# A minibinder against a Corynebacterium flavodoxin domain

The target is a flavodoxin domain from Corynebacterium.

Target sequence: MATVYIRYKSAYSSTRHYAERLAELLGTEAYDLSIPVPDDGEPVVVLSYVHGPKIPAATCVSELHARASAPRPLAAVAVGMTPIDVAEEKDQLLELVPAECARFYLSGDLIYSTMQAKHKAIMTSIVTALRFKPKRNQGEQNIVDSYNVDTRTMDFAQLAPIVEWATRR

Starting binder: MSKAEELREIVKNAARSLLKKMEEKGDNGYGLIDPDDPNAQKFIKAFQKIGNDEKLFKEFYEVYKSDPELQELDINEVVKRLAGPPQ

In silico complex, binder last:
């Protein structure tokens, strides 16, 4: 069985759950991106949420690419609330990672009904401030439109292309 | 001073302070704002109040439209930098 390293930024439970399921499918373990990846040429998959213009997985993949002693398969996986067809068309990762790196997009959950009060206050402030913005991009509009609604768009079937990428050598 | 005008001053001061802090760190505007920062808390609480009261929202919107300094502050940049849900 080929060795594949899985790393994730754990700010959102959807990202962790995708990483853990991917690890299960590949017969390995997933770790927080603070855990070093050996420089052994084996494939690496890094998952993180989309945080405005910044995607931590893209940063991590770019750093791994730059310091690898030899080329290795690298994939960045962005998890977010943008519909998948829109996320793939926009392809935000394209400009953030080296051209050789694979790019994947997964849809996540946003669950207000169980959200901690402190976190809900932050989300309310974000949504309220966005209502003053004269033009919102699709991600911002989705956040406004889904306020105080439990949105469940996680689907583990979306991992299939990533499993195929990780196992084809 | 009306409630909306008080919140305008709070938002202006908090946003100005947060934006200055990000510039001083050498971050070209893509750094995260710590939600526990005192000015971030003022910003969050102000917009939470505005968002939970539709009459206040409408009053604040009129104050916002009449205040060029507030419009020139990059409040949208502050919003972009507020972190997602804490783990």
């Amino acid at each position: 069985m080929a060795t594949v390293y899985i790393r994730y930024k754990s700010a959102y439970s959807s990202t962790r759950h995708y990483a853990e399921r991917l690890a299960e499918l590949l017969g390995t373990e997933a770790y927080d991106l603070s855990i070093p990846v050996p420089d052994d040429g084996e494939p690496v998959v890094v998952l993180s949420y989309v945080h405005g213009p910044k995607i931590p997985a893209a940063t991590c993949v770019s750093e791994l690419h730059a310091r690898a002693s030899a080329p290795r398969p690298l994939a960045a996986v962005a998890v977010g609330m943008t519909p998948i067809d829109v996320a793939e068309e926009k392809d935000q990762l394209l400009e953030l990672v080296p051209a050789e790196c694979a790019r994947f997009y997964l849809s996540g959950d946003l669950i207000y009904s169980t959200m901690q009060a402190k976190h809900k206050a932050i989300m309310t402030s974000i949504v309220t401030a966005l209502r003053f913005k004269p033009k919102r991009n699709q991600g911002e509009q989705n956040i406004v439109d889904s306020y105080n609604v439990d949105t469940r768009t996680m689907d583990f079937a979306q991992l299939a292309p990533i499993v195929e990428w990780a196992t084809r050598r | 001073m009306s409630k909306a005008e008080e919140l305008r001053e709070i938002v202006k001061n908090a946003a100005r302070s947060l934006l200055k802090k990000m510039e001083e760190k050498g971050d070209n505007g893509y750094g995260l704002i710590d939600p526990d920062d005192p000015n971030a808390q003022k910003f969050i609480k102000a917009f939470q109040k505005i968002g939970n009261d539709e009459k206040l929202f409408k009053e604040f919107y009129e104050v916002y439209k009449s205040d060029p300094e507030l419009q020139e502050l990059d409040i949208n940049e502050v919003v972009k930098r507020l972190a997602g849900p804490p783990q």

All structures and outcomes here are computed rather than measured, and each effect comes from comparing predicted interfaces.

## The helical face and the tail loop

Round 1 makes F57Y/F60P in the binder's third helix. In the parent, the best design so far, F57 lies against target T128, R131 and F132, and F60 also rests on F132. The modelled interface deteriorates sharply, and the variant cannot be placed on the target with confidence. Proline lacks a backbone hydrogen-bond donor and probably disrupts the helix, though the two edits are not tested separately.

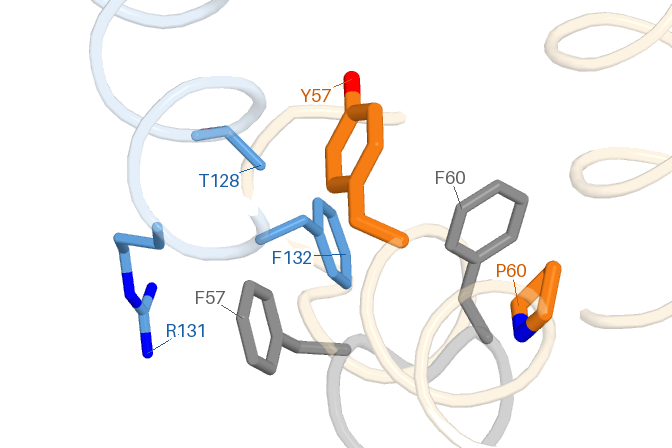
F57Y/F60P, overlaid on the parent's pose, beside target T128, R131 and F132, with old side chains gray, new ones orange and target residues blue. Only one of the repeated predictions is pictured each time, with dashes for its possible hydrogen bonds; the description keeps to bonds found in a majority of the models.

Round 2 makes A83G in the binder's C-terminal tail, where alanine only grazes target H51 and I122. Predicted binding is stronger, and this variant becomes the parent. G83 itself makes only light contacts, but its neighbour G84 gains a backbone hydrogen bond to target H51, and binder L32 reaches target P53 and K54. Some contacts go, including the salt bridge from binder D36 to target K118. Glycine probably lets the tail adopt a shape that a side chain would hinder.

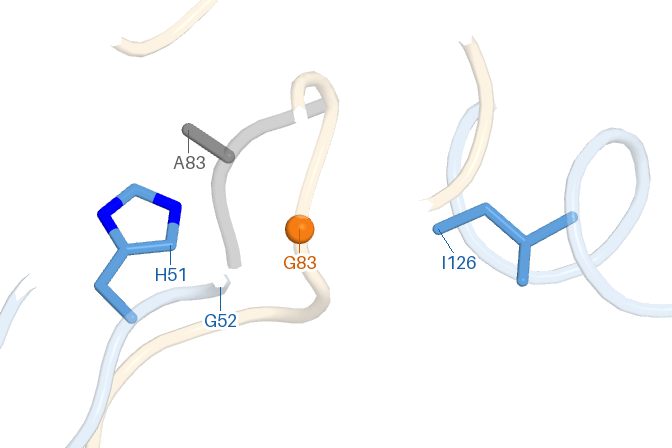
A83G near target H51, G52 and I126, with the old binder overlaid on the new pose.

Round 3 makes V63L/G83A. Binder V63, in the third helix, has no stable contact with the target, while G83 brushes target H51, G52, I122 and I126. The variant ranks lower and is set aside. L63 makes no lasting contact either, and the new features of the last round partly reverse: G84 loses its hydrogen bond, and the D36 salt bridge returns. This points to the restored alanine, although L63 may contribute.

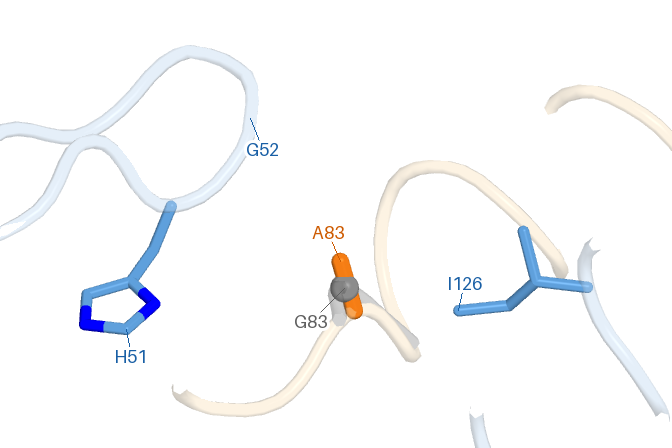
G83A beside target H51, G52 and I126.

Round 4 makes E54F/N76Y in the third and fourth helices. Binder E54 forms a salt bridge with target R131, and N76 leans on target K133. Predicted binding is essentially unchanged, so the parent stays. F54 finds no steady partner, while Y76 lies against target A129, L130 and K133 and hydrogen-bonds to the backbone of A129 and K133. A gain may offset a loss, or neither position may matter much.

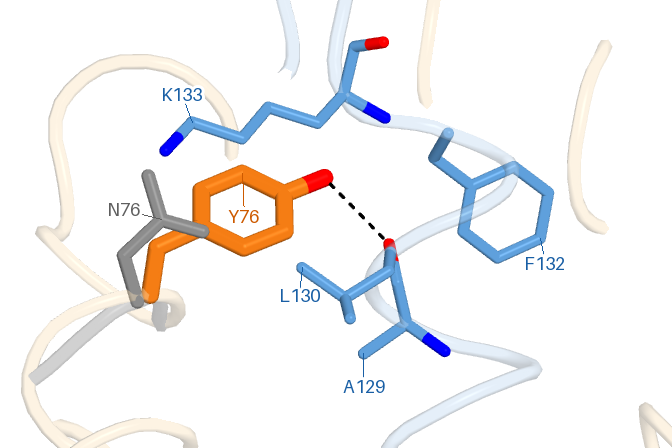
N76Y with target A129, L130, F132 and K133.

## The C-terminal residue

Round 5 makes Q87T at the binder's last position. The backbone of Q87 hydrogen-bonds to target S10 and the main chain of Y12, S13 and S14. The residue also touches target V79 and M81 and bonds to the backbone of D109. The variant ranks level with the parent and is not kept. T87 retains the backbone bonds to Y12 and S13 and the contact with M81, and now bonds to the backbone of target V79. Much of the grip here seems to come from the main chain.

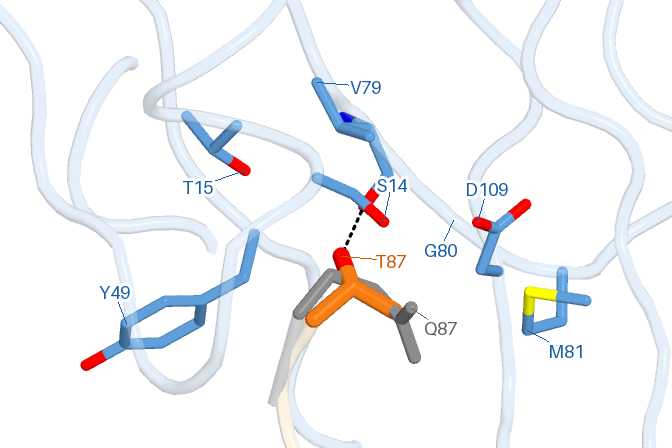
Q87T among target S14, T15, Y49, V79, G80, M81 and D109.

Round 6 makes Q87F, replacing the same glutamine between the target's S10 loop and M81. The modelled interface is about as good as before, and the parent stands. The ring lies against target Y49, G80, M81, D109 and L110, while the backbone bonds to S10, A11 and Y12. The site evidently has room for an aromatic group, whose packing may merely replace lost polar contacts.

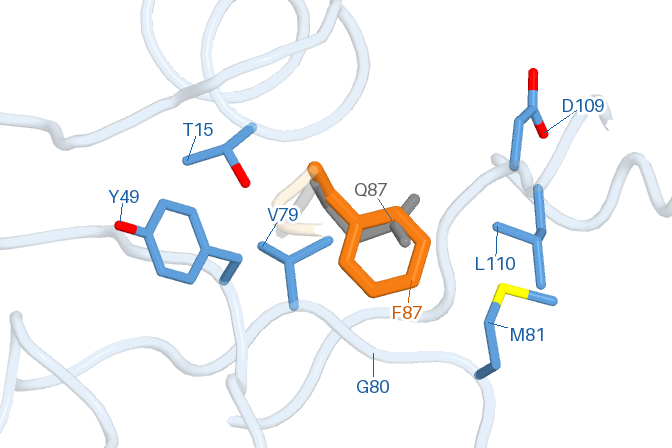
Q87F among target T15, Y49, V79, G80, M81, D109 and L110.

Round 7 makes V79I/Q87N. Binder V79, in the fourth helix, touches target I126 and L130, and Q87 has the contacts just described. Predicted binding holds steady, and neither edit is adopted. I79 meets target I126 and A129. N87 keeps glutamine's hydrogen bonds but no longer packs against target V79 and M81, again suggesting that the terminal side chain matters little.

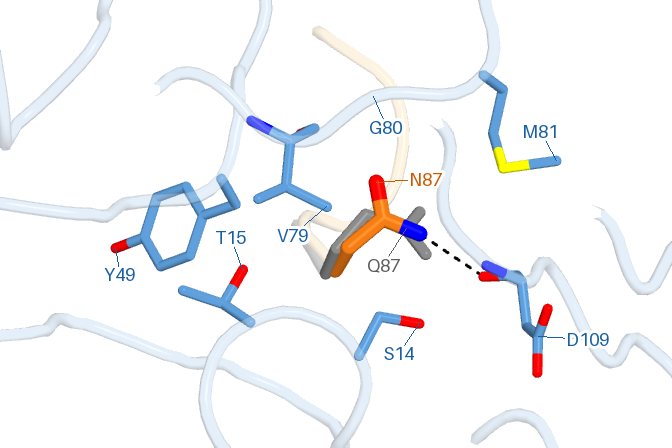
Q87N among target S14, T15, Y49, V79, G80, M81 and D109.

## The target's H51 loop and the helix around S125

Round 8 makes L32D/E54N. L32, in a binder loop, rests on target H51, P53 and K54, while binder E54 pairs with target R131. The ranking barely moves, leaving the parent in place. D32 touches target G52 and forms a salt bridge with K90, and N54 has no stable contact. Charge pairing may substitute for leucine's packing, and the R131 bridge once more looks dispensable.

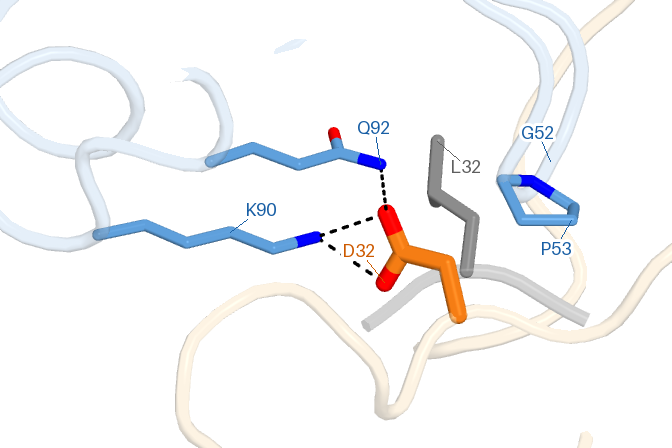
L32D near target G52, P53, K90 and Q92, with the old binder overlaid on the new pose.

Round 9 makes Y30G/Q48E. Binder Y30, in the same loop, skims target P53, K54 and L96, and Q48, in the second helix, lies on target A121 and T124. The variant is predicted to bind much more weakly and is dropped. G30 makes no steady contact, and E48 keeps only A121. The pose shifts, separating binder L32 from target H51 and binder P85 from target M115 and H119. Glycine may loosen a loop that tyrosine supported, or the new charge may be poorly accommodated.

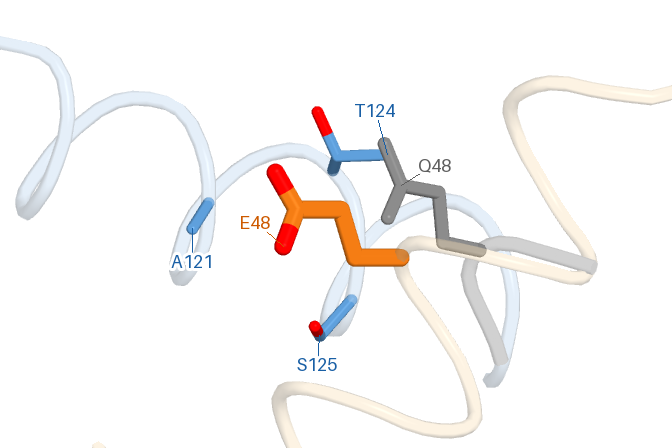
Q48E beside target A121, T124 and S125.

Round 10 makes F43W/V79A. Binder F43, in the second helix, has no stable target contact, and binder V79 sits against target I126 and L130. The modelled interface improves, and both edits pass into the new parent. W43 reaches target S125 and A129, while A79 only grazes I126 and A129. Binder D34 now touches target P53 and forms a salt bridge with K54, as L32 moves from H51 and K54 to G52. The larger ring may cover surface that the smaller alanine leaves accessible, but neither edit can take the credit alone.

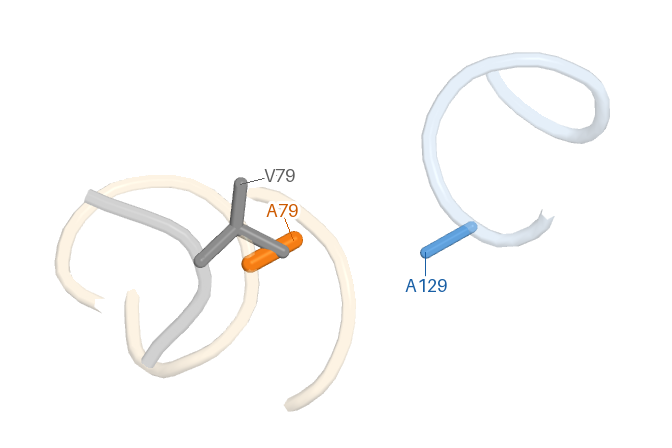
V79A near target A129, with the old binder overlaid on the new pose.

Round 11 makes P35T/G83R. P35, in the binder's loop, lies against target H51 and I122, and G83 lightly touches target G52 and I122. Predicted binding is weaker, so the parent is retained. T35 keeps only I122, and R83 finds no lasting partner. The pose moves, and binder D34 and D36 both lose their salt bridges to target K54. The result fits a preference for glycine at 83, though losing proline's rigidity could also matter.

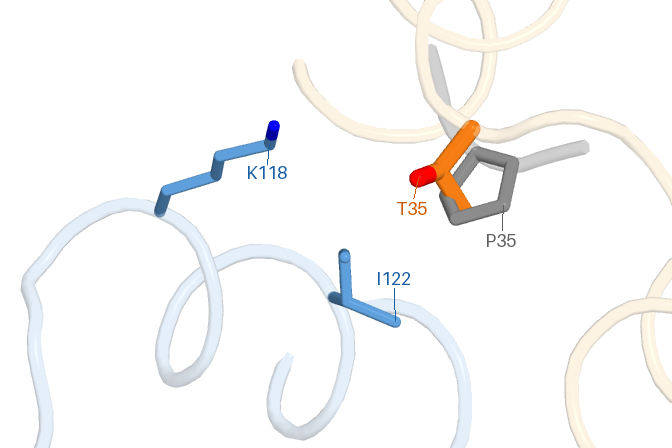
P35T near target K118 and I122, with the old binder overlaid on the new pose.

Round 12 makes L32Q/I75V. Binder L32 touches target G52, and I75, in the fourth helix, meets target A129 and K133. This variant ranks alongside the parent and is not carried forward. Both replacements keep those contacts. Binder N76 gains a hydrogen bond to target K133, while the E54 salt bridge to R131 lapses. Neither position seems to need its exact side chain.

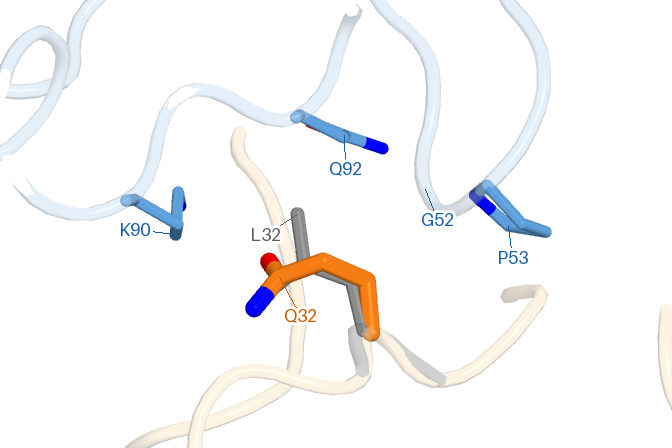
L32Q beside target G52, P53, K90 and Q92.

## The tail prolines and the F132 patch

Round 13 makes F57Y/P86A. Binder F57 lies on target T128, R131 and F132, and P86 nestles among target A11, Y49, H51 and H119. The modelled interface deteriorates, and the edits are discarded. Y57 keeps phenylalanine's partners, but A86 leaves the proline's site and only brushes target M81 and M123. The pose shifts, and binder G84 loses its bond to H51. Losing the proline is the likelier cause, although both variants carrying Y57 rank lower, so tyrosine is not cleared.

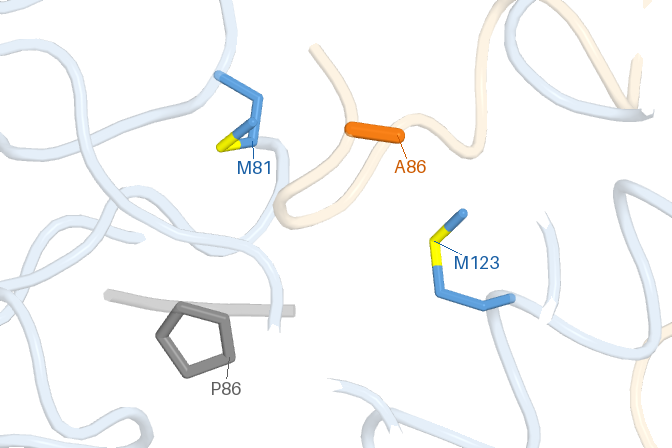
P86A near target M81 and M123, with the old binder overlaid on the new pose.

Round 14 makes S17A/Y61K. Binder S17, in the first helix, has no steady contact with the target, and Y61, in the third, rests on target F132. The variant is predicted to bind more tightly and becomes the parent. A17 likewise makes no stable contact, and K61 still lies against F132. Binder P85 gains target L110, while Q87 loses G108 and its bond to D109. These contacts do not explain the gain. Alanine may stabilize its helix, and lysine's hydrocarbon stem may cover F132 adequately.

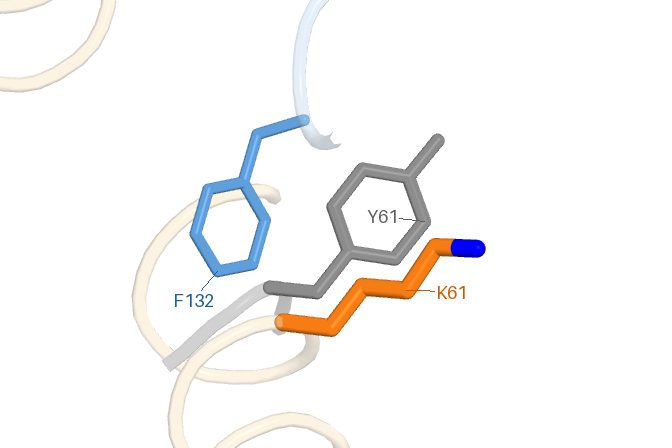
Y61K beside target F132.

Round 15 makes P35M/P85L. Binder P35 touches target H51 and I122, and P85 fits among target L110, M115, H119 and M123. Predicted binding is far weaker, and the parent is kept. M35 holds only I122, and L85 ends up against target I126 and I143. In the shifted pose, binder L32 leaves target G52, and D34 leaves P53 and K54. Both replacements are hydrophobic, so the loss probably reflects proline's shape and backbone constraint at one or both positions.

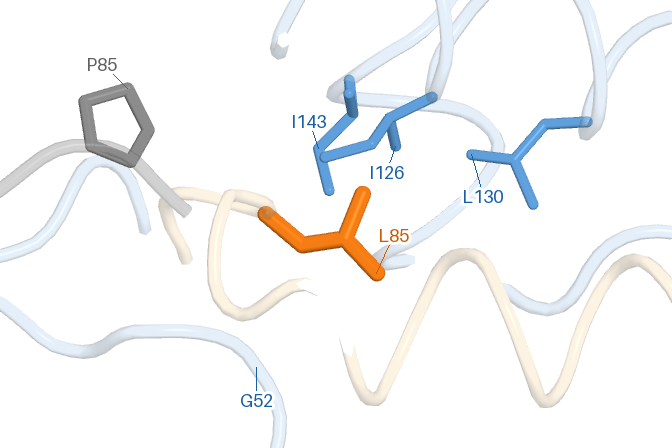
P85L near target G52, I126, L130 and I143, with the old binder overlaid on the new pose.

## The whole interface

The best design comes from round 14 and carries S17A/F43W/Y61K/V79A/A83G. It ranks far higher than the start, with a confidently predicted interface.

Final binder: MSKAEELREIVKNAARALLKKMEEKGDNGYGLIDPDDPNAQKWIKAFQKIGNDEKLFKEFKEVYKSDPELQELDINEVAKRLGGPPQ

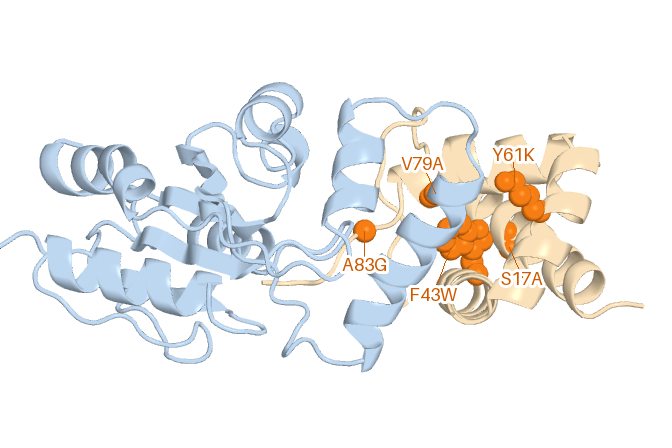
The final complex, with the target pale blue, the binder pale orange and side chains that differ from the start shown as orange spheres.

The predictions favor a broad, largely nonpolar cover over the target helix from A121 to F132. Binder W43, I44, F47 and I50 lie along it, and F57, F60, K61 and Y64 gather around target F132. Tryptophan at 43 is favored together with alanine at 79, and position 61 need not be aromatic.

In the tail, the predictions favor glycine at 83, the one benefit shown by a single edit, with the G84 backbone bonded to target H51. Prolines suit 85, against target L110, M115, H119 and M123, and 86, against A11, Y49, H51 and H119. At the target's H51 loop, the favored arrangement has binder P35 on H51 and acidic D34 and D36 paired with K54. Binder positions 32, 54 and 87 tolerate varied side chains.

The changes to avoid, on these predictions, are a side chain at 83, proline within the third helix, replacement of the prolines at 35, 85 and 86, and the Y30G/Q48E pair. Most of these warnings rest on paired edits, so the blame on any one residue remains an inference.